# Editing an antibody Fv against a putative restriction endonuclease domain

The target is a putative restriction endonuclease domain-containing protein from Cyanobacteriota.

Target sequence: MVTSVVQETSPHPPSLEDFLSHPQENMEWVDGQIIEKIGMTLRHSKIQARLARHWGNYILSNEQGGEVYTEALCRTNKQGRRPDVAYLTPELLTQYGNANFLPQSFPLIAEIASPDDSGEELFAKAKEYLESGSQEVWLVYPESRWIIIITQERHLLLTVGETASTQTVLPNFSVAIDELLA

Starting Fv, with heavy (HC) and light (LC) chains each numbered sequentially: VH: EVQLVESGGGLVKPGGSLRLSCAASGFTFSDAAMNWVRQAPGKGLEWVGRIHPKASGYPTDYAAPVKGRFTISRDDSKNTLYLQMNSLKSEDTAVYYCTTKLVDDDTGYLSDYWGQGTLVTVSS VL: QSVLTQPPSVSGAPGQRVTISCTGSSSNIGSGFWVYWYQQLPGTAPKLIIYGNNERPSGVPDRFSASKSGPSASLAITGLQAEDEADYYCQSVEKGDTFTKVFGTGTKVTVL

Here is the predicted structure of the unmutated complex.
């Protein structure tokens, strides 16, 4: 029998609960591993900033309140995720606005594809978010110039010349796809 | 400097129509949501309606008492907001303000801007 | 149309603290929507003094503050000054098919 003195490091990664209690900047917890979010291009960053501005301007325009986040930590049913853009409704902001992370997924999320993302990975994320409290997920594909909008009830594919409209928590918001992805 | 100037108010009989204008300057008009708010003489503020900016495709929202009678529109090429008022009632007598909220890009603070108001009187 | 309920008037001596209540319902403030506060000096258009529940625009002194609890909100003015004599309105959003704006009934602040 080998004693624990010979092994000075723990082979065990932190639990999801430990990660969420002491979150590291730009890190996610995925299936027991801490993953750095990397691969952001200038195009990805630009579209992320534009979408955050559009949603932020619209909640101001509707004067509804809530908050738009980029890269904010949330707990899904199984993971610790940092969605590219997220909207927290006024009701949830009242409940969780002072928390270090959201203990559920955000009601509205956008994930913006980077060159290294697989389509299956992004669809799997969207399902994870929808199962974890999201009402609506946008998958934004800058190279293909597609936006896919997924709710519990609808799955919409939109492309150039069309307008992408929110279906749930931002009533009447829309943005021209050409403007968002230019 | 941001300025909003309403015009088009006046005396009108019940059942009549009137069109108000709001000339805007000093900000990127096409980026801003625009609102109409009214105030009857000696009374409180009452929201009339809103038109969202170009990026949102110009949706409009109305308060229940005016829905179906009032129409908000905008012409971004002229930096002008409009309120078309039809089927006017004595209850519509008020000073009408156009107003917007803008974020200062340098500080992140929100500020509002209002015109001076234009009086609409609906009377026999 | 929905309305937020405010007292018709409040008064205080210079240097004192006054508070103005704003009572809504579950379909507006009670849903967590932001509460805005406006000051309207006699003969002028309103001016925003509080947004985002307790944020102040540039140039608004920190003696203006606000809070929110459940379906109700409150504006506090400390160090009351003669220039604070005005009408004050709260405003929030009404939940529905679309989101509409709803103002409070208004409160006249008198400086004694």
């Amino acid at each position: 029998m080998v004693t624990s003195v010979v092994q000075e490091t723990s082979p065990h990664p932190p639990s999801l609960e430990d990660f969420l209690s002491h979150p590291q900047e730009n890190m996610e917890w995925v299936d027991g591993q801490i993953i750095e979010k990397i691969g952001m291009t200038l195009r990805h960053s630009k579209i992320q900033a534009r979408l955050a501005r559009h949603w932020g301007n619209y909640i101001l325009s509707n004067e509804q309140g809530g908050e738009v986040y980029t890269e904010a930590l949330c707990r899904t049913n199984k993971q610790g995720r940092r969605p590219d853009v997220a909207y927290l409704t006024p009701e949830l902001l009242t409940q969780y606005g002072n928390a270090n992370f959201l203990p559920q997924s955000f009601p509205l999320i956008a994930e913006i594809a980077s060159p290294d993302d697989s389509g299956e990975e992004l669809f799997a994320k969207a399902k994870e978010y929808l199962e974890s409290g999201s009402q609506e997920v946008w998958l934004v594909y800058p190279e293909s110039r597609w936006i896919i909008i997924i709710t519990q009830e609808r799955h919409l594919l939109l492309t150039v010349g069309e307008t992408a409209s929110t279906q749930t928590v931002l009533p009447n918001f829309s943005v021209a796809i050409d403007e968002l992805l230019a | 400097e941001v300025q909003l100037v309403e015009s088009g108010g006046g005396l009108v009989k019940p059942g009549g129509s009137l069109r108000l204008s709001c000339a805007a300057s000093g900000f990127t008009f096409s980026d801003a949501a625009m609102n109409w708010v009214r105030q009857a003489p000696g009374k409180g503020l009452e929201w009339v309606g809103r038109i969202h900016p170009k990026a949102s495709g110009y949706p409009t929202d109305y308060a229940a008492p005016v829905k179906g009678r009032f129409t908000i529109s905008r012409d971004d090429s002229k930096n002008t907001l409009y309120l078309q008022m039809n089927s006017l009632k004595s209850e519509d007598t008020a000073v009408y303000y156009c107003t917007t909220k803008l974020v200062d890009d340098d500080t992140g603070y929100l500020s509002d801007y209002w015109g001076q108001g234009t009086l609409v009187t609906v009377s026999s | 149309q929905s309305v937020l309920t405010q007292p018709p008037s409040v008064s205080g001596a210079p240097g004192q603290r006054v508070t103005i209540s704003c009572t809504g319902s579950s379909s507006n403030i009670g849903s967590g929507f932001w509460v805005y506060w406006y000051q309207q000096l006699p003969g002028t258009a309103p001016k925003l003094i509080i947004y985002g529940n307790n944020e102040r625009p540039s140039g608004v002194p920190d003696r203006f503050s606000a809070s929110k609890s459940g379906p109700s909100a409150s504006l506090a003015i400390t160090g009351l000054q003669a220039e604070d004599e005005a009408d004050y309105y709260c405003q929030s959003v009404e939940k529905g098919d679309t989101f509409t704006k709803v103002f409070g009934t208004g409160t006249k602040v008198t400086v004694l």

All structures and binding effects here are model predictions, and experiments might show something different.

## HC p.Pro53Phe and LC p.Tyr36Arg

When you put HC p.Pro53Phe and LC p.Tyr36Arg into the binder, predicted affinity falls sharply. In the parent sequence, HC Pro53 in CDR-H2 grazes target Ser61, and LC Tyr36 in CDR-L1 rests against target Glu63. The variant cannot be placed reliably on the target. Arginine could in principle pair with glutamate, but it gives up the aromatic face, while losing proline may loosen CDR-H2. Either edit could be responsible.

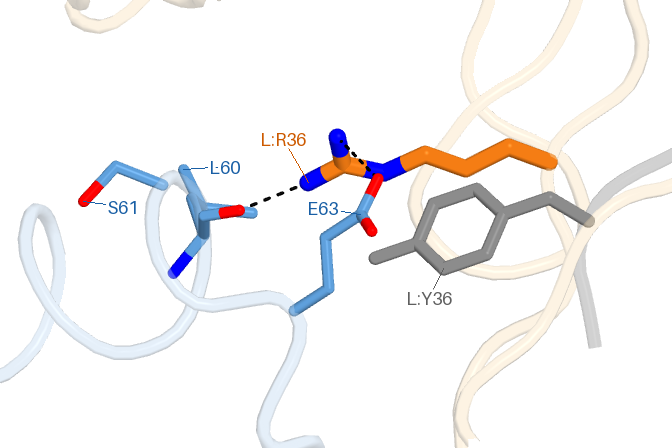
LC p.Tyr36Arg is shown with the old side chain in gray, the new one in orange, and target Leu60, Ser61 and Glu63 in blue. Throughout, dashed lines are the polar contacts of just the one model drawn; the description keeps to bonds found in a majority of the models.

## HC p.His52Asn and LC p.Trp34Gly

For HC p.His52Asn with LC p.Trp34Gly, the predicted binding verdict is unfavorable. HC His52 in CDR-H2 lies against target Tyr58 and hydrogen-bonds to target Ser61 and Asn62, while LC Trp34 in CDR-L1 covers target Gly65. The new binding geometry is uncertain. Both edits remove a ring, so lost packing is a plausible cause.

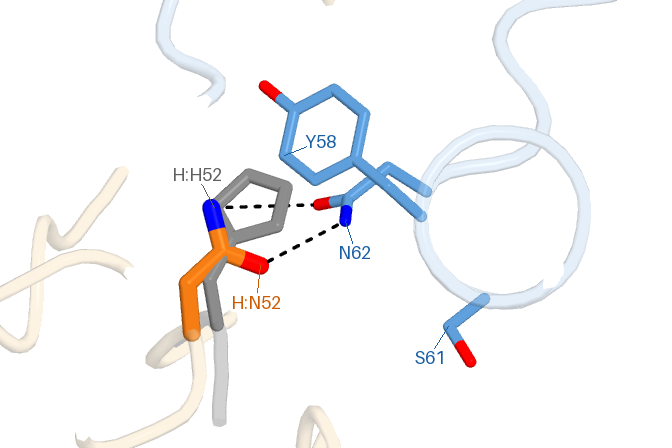
HC p.His52Asn is shown with target Tyr58, Ser61 and Asn62.

## HC p.Ala33Leu

Variant HC p.Ala33Leu has much lower predicted affinity than the parent sequence. HC Ala33 in CDR-H1 sets its methyl group against target Ser61. With leucine, no dependable binding mode emerges, suggesting too little room for a branched side chain.

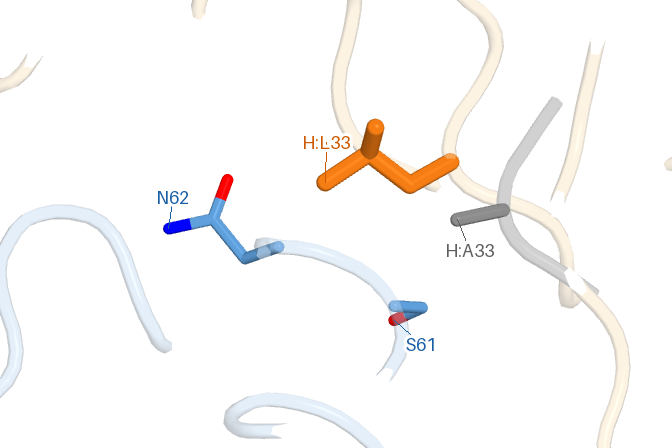
HC p.Ala33Leu is shown with target Ser61 and Asn62.

## LC p.Gln91Arg

Introducing LC p.Gln91Arg makes predicted affinity drop steeply. LC Gln91 in CDR-L3 hydrogen-bonds to target Glu63, and the arginine variant has no well-defined placement. That glutamate already forms salt bridges with HC Lys101 and LC Lys101, so another long, positive side chain may crowd and repel its neighbors.

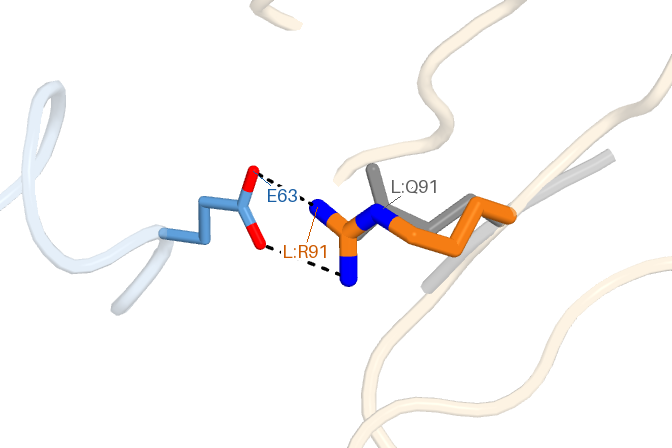
LC p.Gln91Arg is shown with target Glu63.

## HC p.Ser56Gly and LC p.Gly32Arg

Looking at HC p.Ser56Gly with LC p.Gly32Arg, the computed verdict on binding is strongly unfavorable. HC Ser56 in CDR-H2 contacts target Tyr58, and LC Gly32 in CDR-L1 skims target Pro90, Glu91 and Thr94. The variant's position on the target is unresolved. One edit removes a contacting side chain and the other adds bulk near the target surface, and their effects cannot be separated.

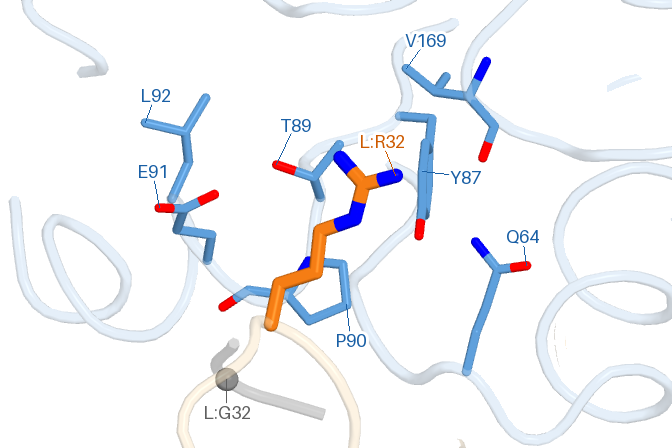
LC p.Gly32Arg is overlaid on the parent sequence's pose, with target residues including Gln64, Pro90 and Glu91.

## HC p.Lys101Phe

Relative to the parent sequence, variant HC p.Lys101Phe has far lower modelled affinity. HC Lys101 in CDR-H3 lies along target Glu63 and forms a salt bridge with it. Phenylalanine yields no trustworthy complex, probably because a nonpolar ring cannot compensate an enclosed carboxylate.

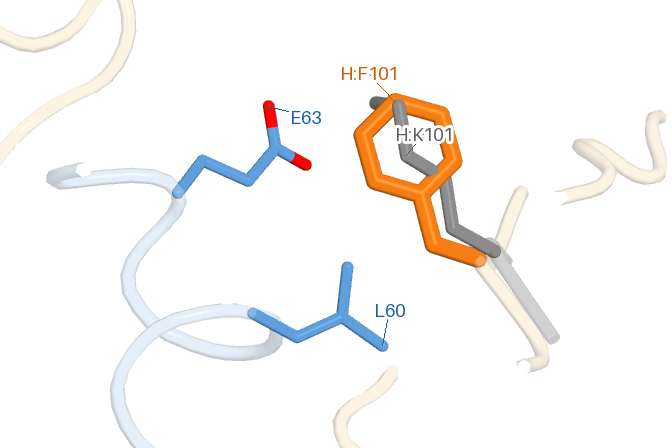
HC p.Lys101Phe is overlaid on the parent sequence's pose, with target Leu60 and Glu63.

## LC p.Phe99Leu

When you put LC p.Phe99Leu into the binder, predicted affinity rises sharply. LC Phe99 in CDR-L3 contacts target Gln64 and Pro171. Leucine keeps both contacts and adds target Asn62, while LC Trp34 gains a backbone-to-backbone hydrogen bond with target Gln64. The smaller, more flexible side chain may let the target loop settle closer. This variant becomes the parent sequence.

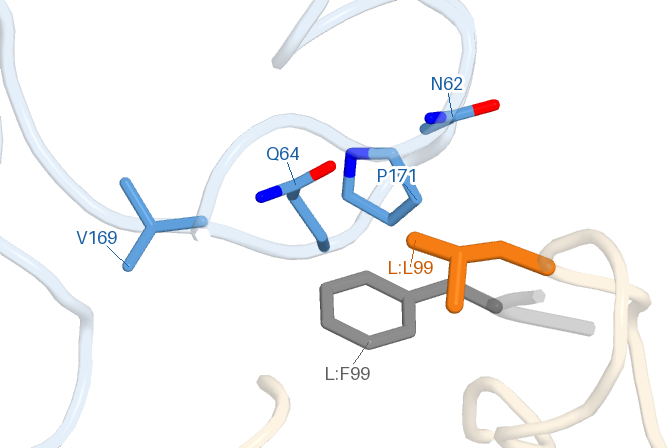
LC p.Phe99Leu is shown with target Asn62, Gln64, Val169 and Pro171.

## LC p.Phe33Trp

For LC p.Phe33Trp, the predicted binding verdict is neutral. LC Phe33 in CDR-L1 rests on target Gln64, and the larger indole also reaches target Pro90. The binder shifts, bringing HC His52 and Ser56 into hydrogen bonds with target Asn172. Meanwhile, HC Ala33 and His52 lose their packing against target Ser61, and HC His52 loses its hydrogen bond to target Asn62. Gains and losses appear to cancel, and the edit is not kept.

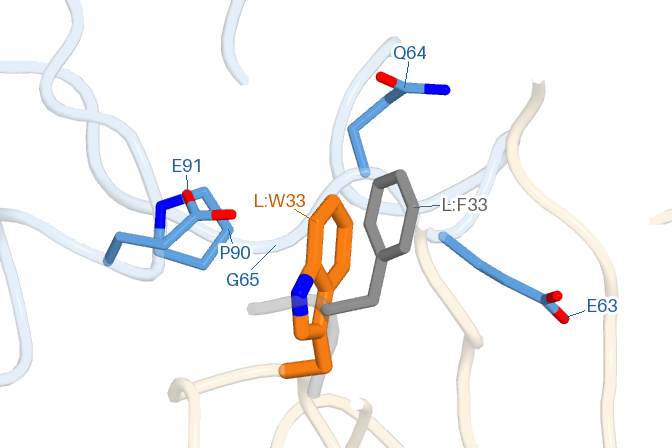
LC p.Phe33Trp is shown with target residues including Gln64, Gly65 and Pro90.

## HC p.Ala33Leu and HC p.Tyr109Thr

The variant combining HC p.Ala33Leu and HC p.Tyr109Thr has much lower predicted affinity than the parent sequence. HC Ala33 touches target Ser61, whereas HC Tyr109 in CDR-H3 makes no lasting target contact. No reliable complex forms in the model. HC Leu33 alone had a similar effect earlier, so crowding there is a sufficient explanation.

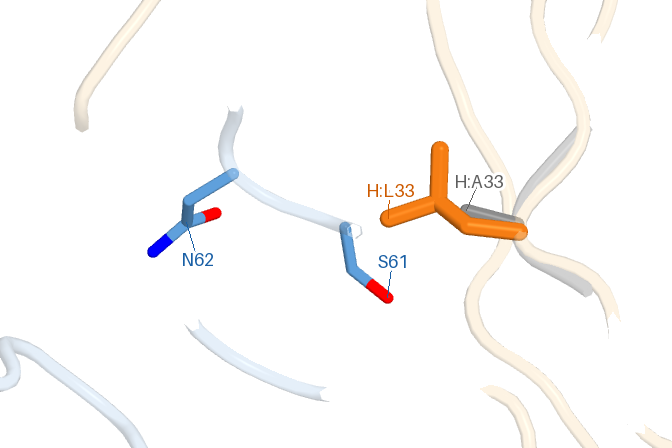
HC p.Ala33Leu is overlaid on the parent sequence's pose, with target Ser61 and Asn62.

## LC p.Trp34Ile

Introducing LC p.Trp34Ile makes expected affinity fall steeply. LC Trp34 lies against target Gly65 and Pro90, and its backbone bonds to target Gln64. With isoleucine, the binding mode is unclear. Glycine leaves the target backbone exposed, and a flat indole probably covers it better than a compact, branched side chain.

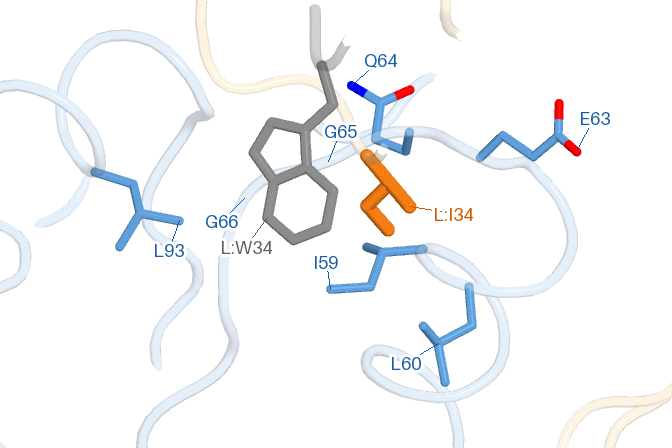
LC p.Trp34Ile is shown with target residues including Gln64, Gly65 and Gly66.

## LC p.Trp34Ala and LC p.Asn53Leu

Looking at LC p.Trp34Ala with LC p.Asn53Leu, the predicted binding verdict is strongly unfavorable. Alanine removes the ring that meets target Gly65 and Pro90, and leucine cannot make the hydrogen bond from LC Asn53 in CDR-L2 to target Thr94. The variant lacks a convincing placement, and either loss may contribute.

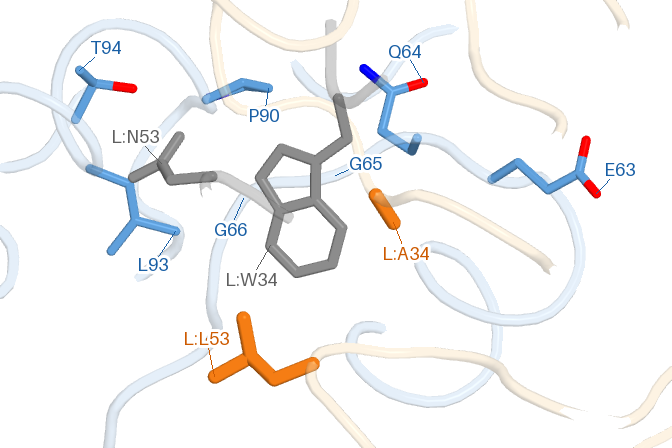
LC p.Trp34Ala and LC p.Asn53Leu are shown with target residues including Gly65, Pro90 and Thr94.

## HC p.Ala55Leu and HC p.Tyr109Thr

The variant combining HC p.Ala55Leu and HC p.Tyr109Thr has higher predicted affinity than the parent sequence. HC Ala55 in CDR-H2 only brushes target His54, Ser174 and Glu179, and leucine holds no persistent contact. Neither does tyrosine or threonine at HC position 109. The contacts therefore do not explain the gain, and neither edit can be credited alone. Both enter the parent sequence.

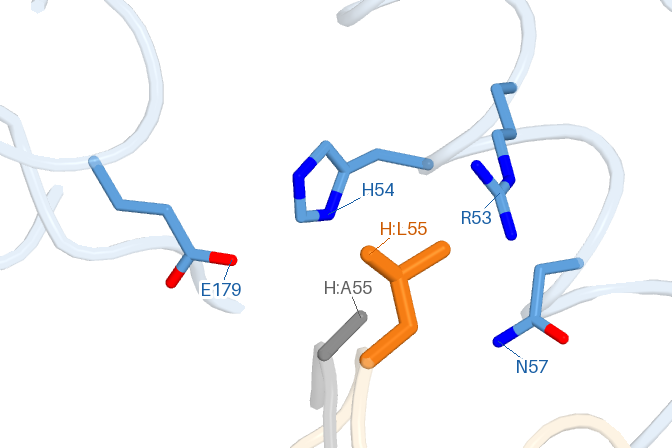
HC p.Ala55Leu is shown with target Arg53, His54, Asn57 and Glu179.

## LC p.Phe33Arg and LC p.Asn54Ser

When you put LC p.Phe33Arg and LC p.Asn54Ser into the binder, predicted affinity falls sharply. LC Phe33 sits against target Gln64, whereas arginine only grazes target Gln64 and Pro171. LC position 54 in CDR-L2 has no stable target contact before or after. Since tryptophan is tolerated at LC position 33, lost aromatic packing is the likelier cause, although the edits are not tested separately.

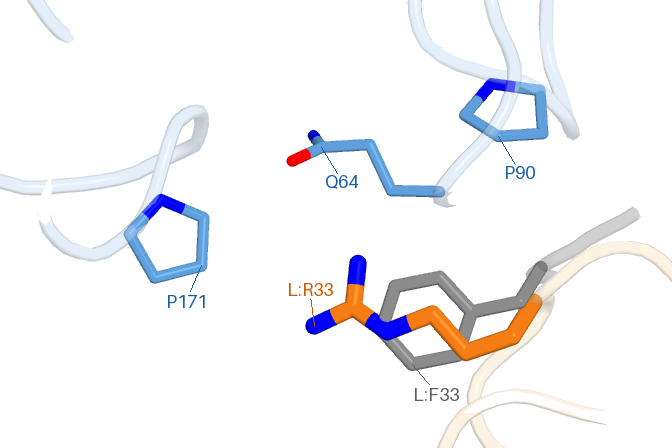
LC p.Phe33Arg is shown with target Gln64, Pro90 and Pro171.

## LC p.Trp34Leu

For LC p.Trp34Leu, the computed binding verdict is unfavorable. Leucine preserves the contact that LC Trp34 makes with target Gly65, but HC Val103 in CDR-H3 loses its packing against target Leu60. The large ring may thus help seat the neighboring loops as well as cover the target.

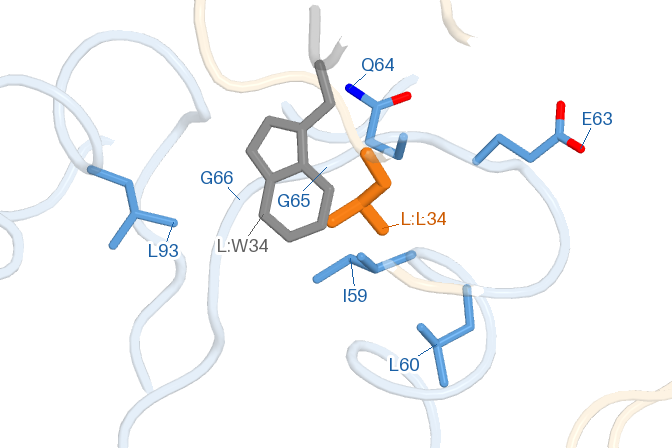
LC p.Trp34Leu is shown with target residues including Leu60, Gln64 and Gly65.

## The resulting design

The best design carries LC p.Phe99Leu, HC p.Ala55Leu and HC p.Tyr109Thr. Its predicted binding is far better than that of the starting Fv, and its interface is modelled with confidence.

Final sequence: VH: EVQLVESGGGLVKPGGSLRLSCAASGFTFSDAAMNWVRQAPGKGLEWVGRIHPKLSGYPTDYAAPVKGRFTISRDDSKNTLYLQMNSLKSEDTAVYYCTTKLVDDDTGTLSDYWGQGTLVTVSS VL: QSVLTQPPSVSGAPGQRVTISCTGSSSNIGSGFWVYWYQQLPGTAPKLIIYGNNERPSGVPDRFSASKSGPSASLAITGLQAEDEADYYCQSVEKGDTLTKVFGTGTKVTVL

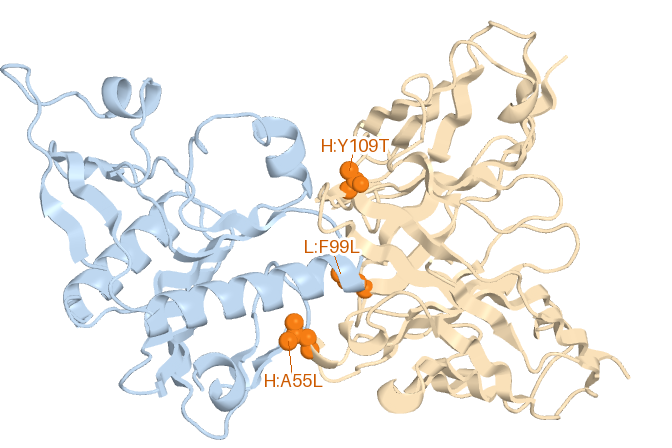
The final complex shows the target in pale blue, the binder in pale orange, and side chains that differ from the start as orange spheres.

## What this target wants from a binder

The predictions favor a binder centered on target Glu63, with salt bridges from HC Lys101 and LC Lys101 and packing from LC Tyr36 and Val93. Nonpolar HC Val103 and Leu110 meet helical target Leu60. The target's Gln64–Gly65 loop appears to prefer aromatic cover, from phenylalanine or tryptophan at LC position 33 and tryptophan at LC position 34. At LC position 99, leucine is favored over phenylalanine. HC Leu55 and Thr109 are favored as a pair, for reasons the contacts do not reveal.

The predictions argue against leucine in place of the small HC Ala33, a nonpolar ring in place of HC Lys101, and smaller side chains in place of LC Trp34. Every variant that adds an arginine also fares poorly, although only LC p.Gln91Arg isolates that change. A nearby acidic target residue is not, by itself, a reason to add positive charge.